Side chains at the interface of a minibinder and an adenylyltransferase

The surface covered by the binder consisted mostly of loops, with exposed aromatic rings and prolines set among charged side chains. It belonged to a probable nicotinate-nucleotide adenylyltransferase from Betaproteobacteria, and the 91-residue minibinder met it with its second helix, its strands and its loops.

Target sequence: MNRLPPIGLLGGSFDPVHAGHLQLAQDAQAALGLAEVVFVPAGRPWQKDRVTPAADRMRMVERALSGHAGWRVDDCEIARPGPSYTIETLRDWRAQIGADRPLVWILGFDQLRQLDTWHRWEELTQCAHLAFAQRAGLAASALPPTVRDWIAARRGTPADLRNAPNGTVVEFAMRPIDCSATQLRQALAEDPSATALARCLPPDVLAYIRAHGLYSAQALPR

Starting binder sequence: MKEEDKRELLRLIERVRDLSEELKKNPNSEKIDYALYAAIAELTEFVDSHSPEDVKMEVEELDEYGNHAIIRVYIPETKELHTIEVKFMGR

Predicted structure:
Amino acid sequence: MNRLPPIGLLGGSFDPVHAGHLQLAQDAQAALGLAEVVFVPAGRPWQKDRVTPAADRMRMVERALSGHAGWRVDDCEIARPGPSYTIETLRDWRAQIGADRPLVWILGFDQLRQLDTWHRWEELTQCAHLAFAQRAGLAASALPPTVRDWIAARRGTPADLRNAPNGTVVEFAMRPIDCSATQLRQALAEDPSATALARCLPPDVLAYIRAHGLYSAQALPR
Amino acid sequence: MKEEDKRELLRLIERVRDLSEELKKNPNSEKIDYALYAAIAELTEFVDSHSPEDVKMEVEELDEYGNHAIIRVYIPETKELHTIEVKFMGR
Repeated sequence: MNRLPPIGLLGGSFDPVHAGHLQLAQDAQAALGLAEVVFVPAGRPWQKDRVTPAADRMRMVERALSGHAGWRVDDCEIARPGPSYTIETLRDWRAQIGADRPLVWILGFDQLRQLDTWHRWEELTQCAHLAFAQRAGLAASALPPTVRDWIAARRGTPADLRNAPNGTVVEFAMRPIDCSATQLRQALAEDPSATALARCLPPDVLAYIRAHGLYSAQALPR
Repeated sequence: MKEEDKRELLRLIERVRDLSEELKKNPNSEKIDYALYAAIAELTEFVDSHSPEDVKMEVEELDEYGNHAIIRVYIPETKELHTIEVKFMGR
């Protein structure tokens, strides 16, 4: 093989990071032969004490990745002074790793359904490959026609990822995980001690949330 | 809260609201998207520089990446609640 194994990038708010994110990374790494998976937390214009601070999101991801060799966090979007455009992240990563190393942006199916709303989304494959997780019961016909056609023109297999640094869109299988950051924030606000939270939150992440009072119920004063 | 500070707060809120509406009309404009990001950051800094007794701000994120959110600014003295729905360009 003339090319090193691909590097995978997984973007998200990770507010909080949960089992769904970890399962997506694990299944992508196995299916695509990724050398590593790098978690890329998004930046926010309101990152003060009213929402989960970037530092807390970073800490939670670091705790979730403990024990996963080859997985790490990159704060490049948090450090960026403006919007977290994926195309800018990919351009920066491409410049950093050079022209030849395969780079893969990892998507969940829900993110793929909205891909045509992303800034300069058709240019993403100029910097990286894209890989998306299958969703049980949802076929390519569930995607907007523009996204579906764009994928079809670029579709390849996991084996193709080592053949070029960018340009291919691949599909991979993911174990279904019924976890959502929105639902978890609501559940934590209702009862931070609920044992059911452990189904979706790694122990070290849940411990961090509880120790710092994150996602506690807050109501505007009456 | 001083009258001058409340006037500035309301100006910042209206700026965020106006830019959000302009982005809806021009959803591919990087310029408007950056301006909206900056306006929200400025509003956030203004609120952060004041006591919670004078003004509070909450953000309800509606999607995974925080590109779609509801911003709520509350003024306890007058019990005014200002709500702004914002949607940035996608990632």

All structures were computed models, and all binding outcomes were predictions drawn from them rather than measurements. Each step mutated the baseline, meaning the best binder so far, and was compared with it.

Step 1 tested p.Tyr65Leu, and all told the variant was predicted to bind no differently. In a binder loop, tyrosine had hydrogen-bonded to target Gln111 and the Gly11 backbone. Leucine gave up those bonds but still rested against target Gly12, Gln111 and Trp118, suggesting that the hydroxyl added little. The baseline stayed.

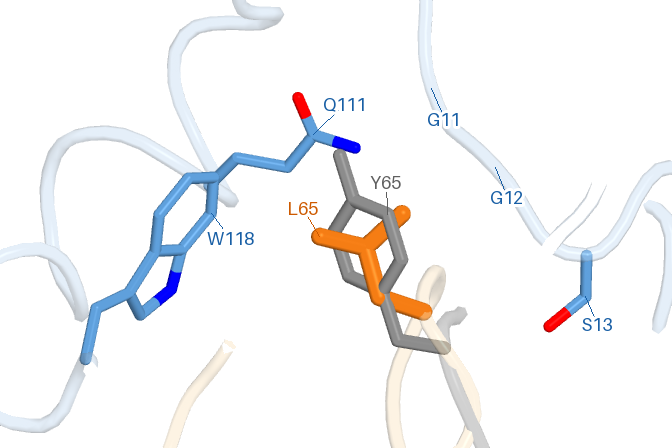
The p.Tyr65Leu site, with the old side chain gray, the new one orange, and target residues including Gly12, Gln111 and Trp118 blue. Dashes in these pictures mark polar contacts in a single prediction; a bond that most other predictions lack is treated as absent in the text.

In step 2, p.Tyr37Leu and p.Ile40Val, applied to the second helix, yielded a looser predicted binder and were dropped. Leu37 lost tyrosine's hydrogen bond to the target Arg44 backbone and traded contact with Gly82 for Tyr85, while Val40 still touched target Pro45 and Trp46. The smaller side chains may have covered these loops less well.

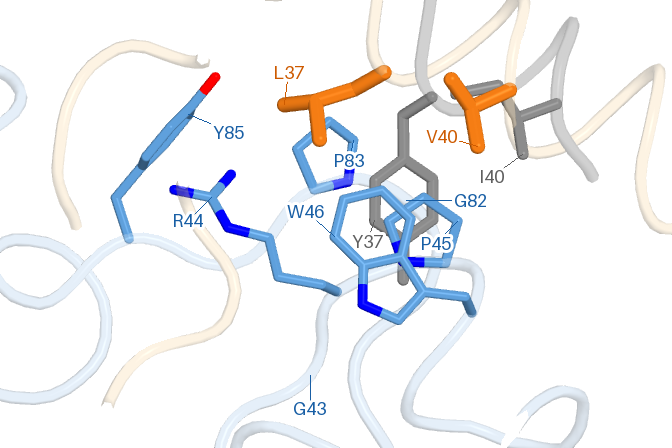
Mutations p.Tyr37Leu and p.Ile40Val beside target Arg44, Pro45, Trp46 and Pro83.

Carrying p.Lys56Tyr in step 3, the binder was unchanged in predicted binding. Lysine and tyrosine both lay against target Leu220 from the first strand, so either apparently supplied enough nonpolar surface. The baseline kept lysine.

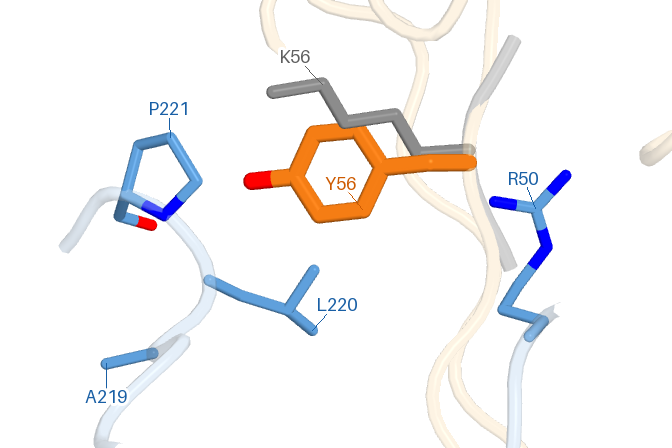
Mutation p.Lys56Tyr beside target Leu220 and Pro221.

In step 4 the binder was changed by p.Tyr37Leu and p.Arg91Tyr, and what followed for predicted binding was impairment. Leu37 again lacked the bond to the target Arg44 backbone. At the binder's C terminus, Tyr91 kept the backbone pairing with target Thr86 but lost arginine's other bond to it and the salt bridge to Glu77. Either mutation could have been responsible, and neither was kept.

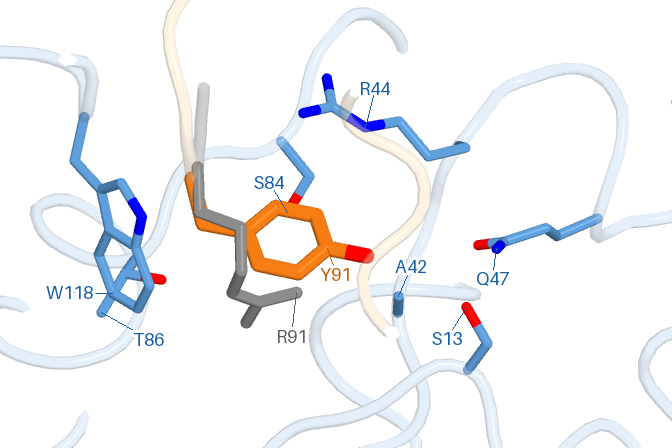
Mutation p.Arg91Tyr among target Ala42, Arg44, Thr86 and Trp118.

Step 5 paired p.Ile40Met with p.Tyr74Val, and overall the variant was computed to bind much as before. Met40 in the helix still met target Pro45 and Trp46, and Val74 in the second strand still met target Leu220 and Pro221. These hydrophobic contacts seemed tolerant of shape, and the baseline stood.

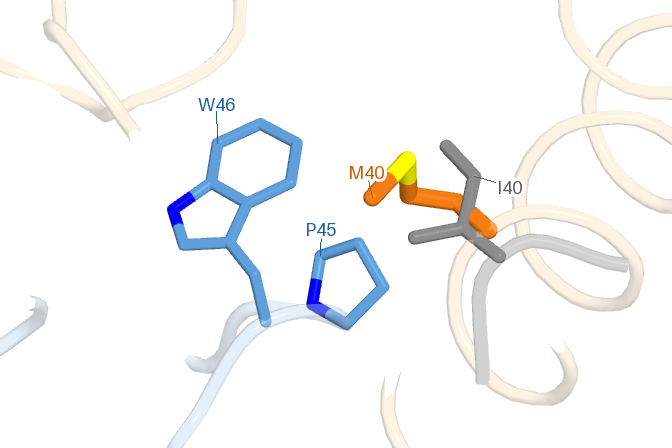
Mutation p.Ile40Met beside target Pro45 and Trp46.

In step 6, p.Ala41Ile and p.Glu61Phe yielded a binder predicted to match the baseline, which was retained. Ile41 in the helix reached target Pro45, which alanine had only grazed. On the first strand, Phe61 lay against target Trp46 and Val51, removing a like charge near Asp15 but also a salt bridge to Arg44 and a hydrogen bond to Trp46. Gains and losses may have cancelled.

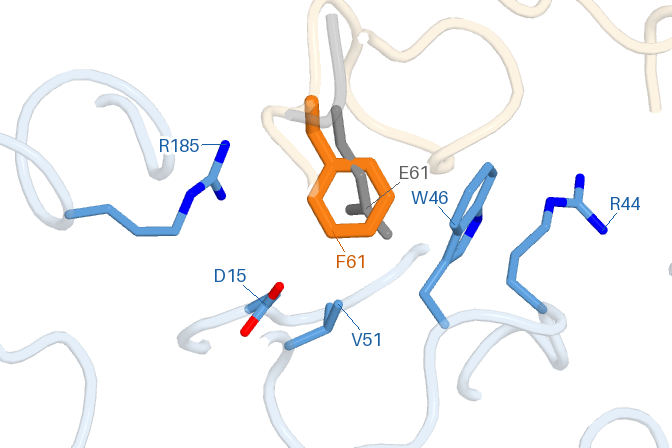
Mutation p.Glu61Phe among target Asp15, Arg44, Trp46 and Val51.

Carrying p.Asp48Asn and p.Glu64Asp in step 7, the binder was improved in predicted binding and became the baseline. Asn48 in the helix replaced a salt bridge to target Arg50 with a hydrogen bond. In the binder loop, the shorter Asp64 left target His21 and bonded to Thr182 and the backbone of Ala181 and Thr182. A short carboxylate often suits the start of a helix, as here, although this step did not separate the mutations.

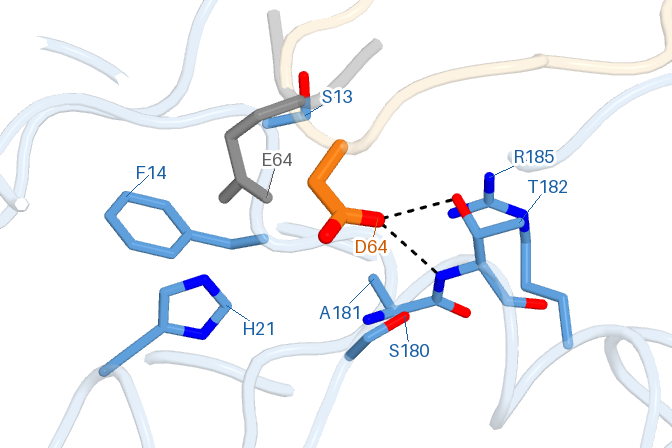
Mutation p.Glu64Asp among target Ser13, His21, Ala181 and Thr182.

Step 8 changed the binder by p.Tyr37Trp, and the predicted result was enhanced binding. Like tyrosine, tryptophan lay across target Arg44, Pro45, Gly82 and Pro83, though without the hydrogen bond that tyrosine made to the Gly82 backbone in this baseline. Its broader ring probably covered the proline-lined surface more fully. Trp37 was carried forward.

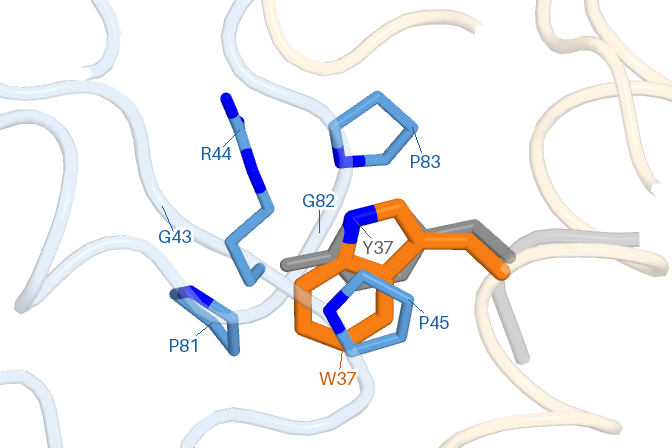
Mutation p.Tyr37Trp against target Arg44, Pro45, Gly82 and Pro83.

Step 9 combined p.Tyr34Arg and p.Tyr65Glu, and all told the variant was predicted to bind more strongly. Arg34 in the helix gave up a bond to the target Pro81 backbone, lay along Pro83 and Tyr85, and formed a salt bridge with Glu88. Binder Glu65 kept a backbone bond to target Ser13 but lost contact with Asp110 and Gln111. The new charge pair was a plausible but unisolated cause, and both mutations entered the baseline.

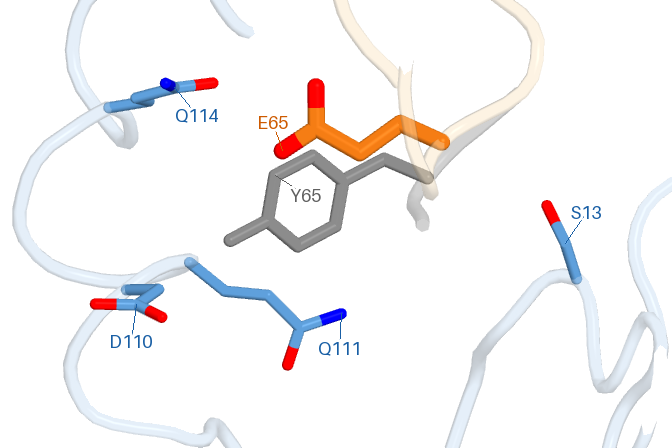
Mutation p.Tyr65Glu near target Ser13, Asp110 and Gln111.

In step 10, p.Ile40Val and p.Asn48Asp gave a binder modelled as equivalent to the baseline and were not adopted. Val40 touched target Trp46 as well as Pro45. Binder Asn48 had by now only skimmed the target, and aspartate found no lasting partner, hinting that position 64 had mattered more in step 7.

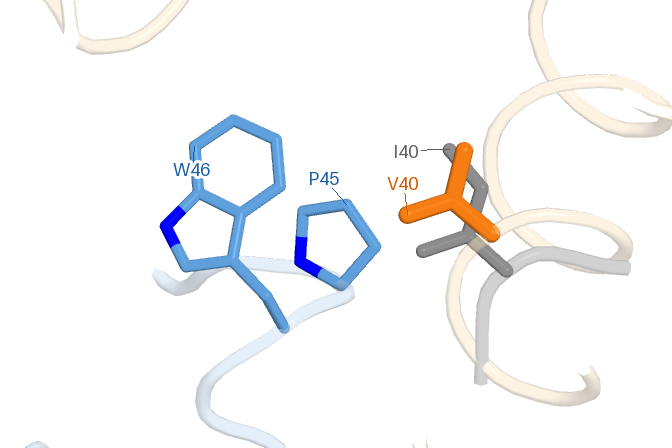
Mutation p.Ile40Val beside target Pro45 and Trp46.

With p.Gly66Glu in step 11, the binder was unchanged in expected binding. The loop glycine had made little contact, whereas glutamate reached target Gln114. Hydrogen bonds elsewhere, to target Trp46, Arg185 and Gln218, disappeared and perhaps offset the gain. Glycine stayed.

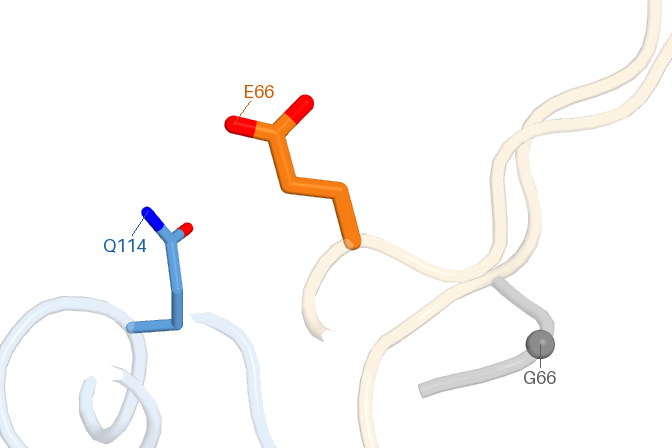
Mutation p.Gly66Glu near target Gln114, with the old binder laid onto the new pose.

Step 12 changed the binder by p.Ala69Phe, with no net effect on predicted binding. Alanine on the second strand already touched target Trp46, and phenylalanine found no further partner, so the extra bulk seemed unnecessary. Alanine was retained.

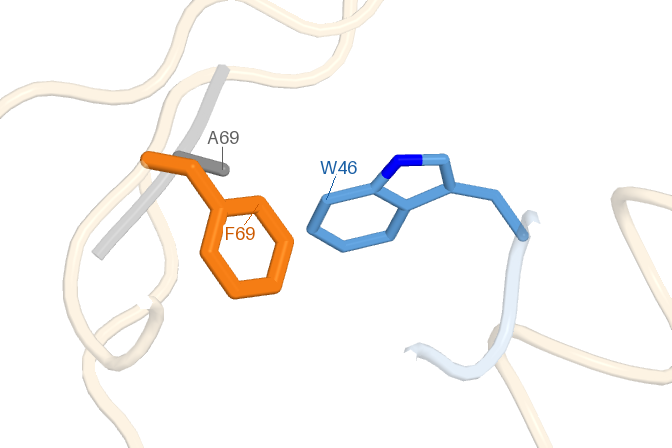
Mutation p.Ala69Phe beside target Trp46.

On balance, the p.Glu60Gln variant of step 13 was predicted to bind no differently. Neutralizing this first-strand residue removed a salt bridge to target Arg222 and left a glancing contact with Gln218. A charge pair at the target's presumably mobile chain end may have been worth little. The baseline held.

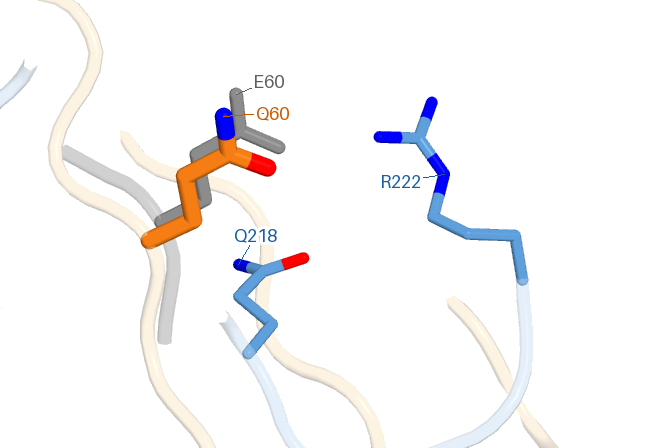
Mutation p.Glu60Gln near target Gln218 and Arg222.

In step 14, p.Asn48Tyr and p.Arg91Phe yielded a binder computed to be on a par with the baseline, and neither was kept. Binder Tyr48 gained contact with target Lys48. Binder Phe91 lost the salt bridge to target Glu77 but sat against Ala42, Ser84 and Trp118, so a gain at one site may have balanced a loss at the other.

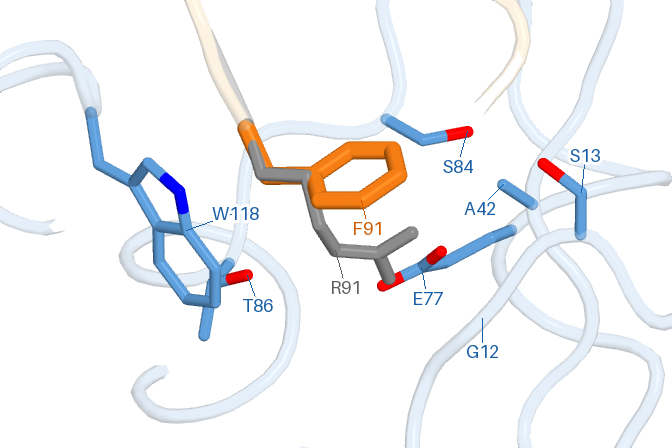
Mutation p.Arg91Phe among target Ala42, Glu77, Ser84 and Trp118.

Carrying p.Arg91Phe alone in step 15, the binder was impaired in predicted binding, and arginine stayed. Phenylalanine preserved the backbone pairing with target Thr86 and contact with Trp118, but lost the Glu77 salt bridge, the additional Thr86 bond, and contact with Gly11 and Trp105. This pocket apparently preferred a long, positive hydrogen-bond donor, and the comparison suggested that Tyr48 had compensated in step 14.

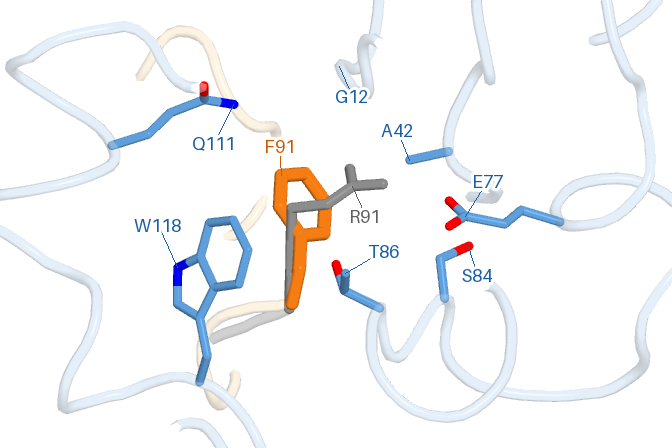
Mutation p.Arg91Phe among target Ala42, Glu77, Thr86 and Trp118.

In step 16 the binder was changed by p.Trp37Glu, and weaker predicted binding followed. Glutamate formed a salt bridge with target Arg44 and still touched Pro45, Gly82 and Pro83, but lost tryptophan's packing against Gly43 and Arg44 and its bond to the Pro81 backbone. A charge pair seemed a poor substitute for a broad ring here, and tryptophan remained.

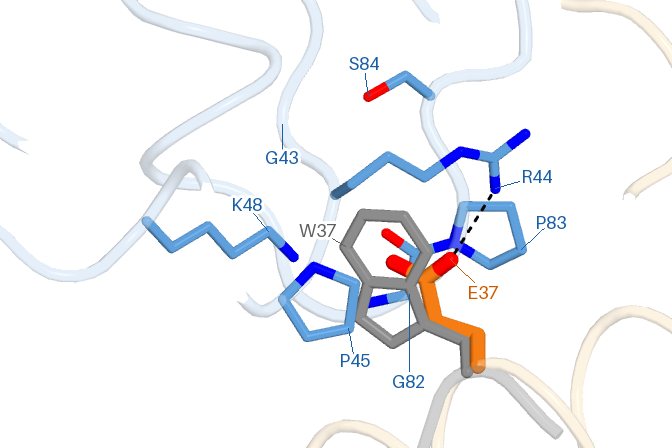
Mutation p.Trp37Glu against target Arg44, Pro45, Gly82 and Pro83.

Step 17 joined p.Asp33Leu with p.Arg91Gln, and all told the variant was predicted to bind far more weakly. Asp33 in the helix had hydrogen-bonded to target Tyr85, which leucine scarcely reached. Binder Gln91 kept the backbone pairing with target Thr86 but lost the additional bond to it and the Glu77 salt bridge. Losing neighboring polar anchors together could explain the large drop, though their shares were unresolved. Both mutations were discarded.

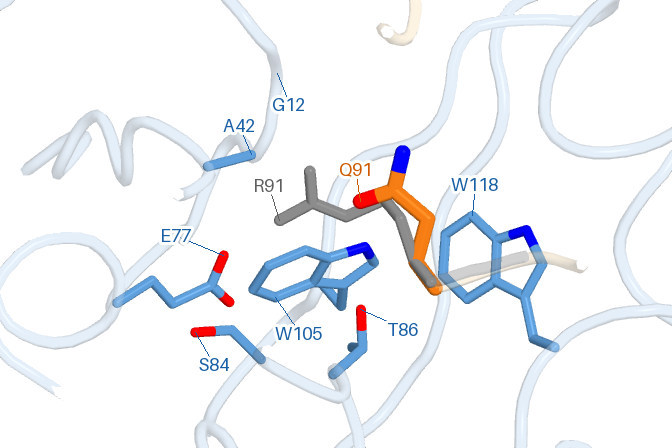
Mutation p.Arg91Gln among target Glu77, Thr86, Trp105 and Trp118.

The best design overall was that of step 9, carrying p.Tyr34Arg, p.Tyr37Trp, p.Asp48Asn, p.Glu64Asp and p.Tyr65Glu. It was predicted to bind far better than the start, and its interface was modelled with confidence.

Final binder sequence: MKEEDKRELLRLIERVRDLSEELKKNPNSEKIDRALWAAIAELTEFVNSHSPEDVKMEVEELDDEGNHAIIRVYIPETKELHTIEVKFMGR

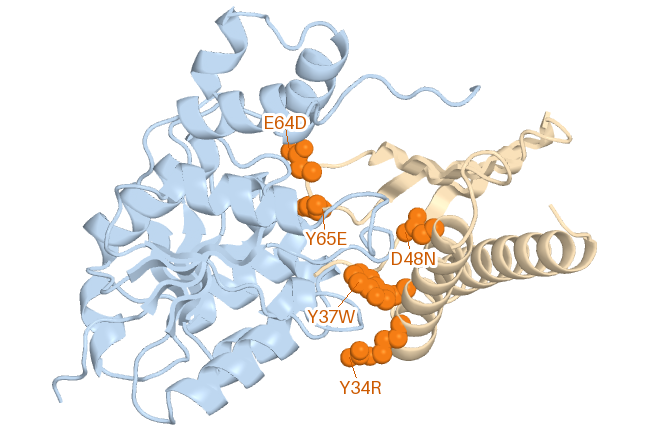
The final complex, with the target pale blue, the binder pale orange, and side chains that differ from the start as orange spheres.

For this target, the predictions most clearly favored a broad aromatic at binder position 37, with tryptophan spanning target Pro45 and Pro83, and arginine at position 91, reaching target Glu77 and Thr86. On the weaker evidence of paired mutations, they favored binder Arg34 opposite target Glu88, Asp64 beside target Thr182, and Asp33 bonded to target Tyr85. Binder positions 40, 56, 60, 65, 66, 69 and 74 tolerated the alternatives in at least one setting, and extra bulk near target Trp46 brought no predicted gain. The changes to avoid were smaller, nonaromatic side chains at 37 and loss of the positive charge at 91, especially together with loss of the hydrogen bond from 33.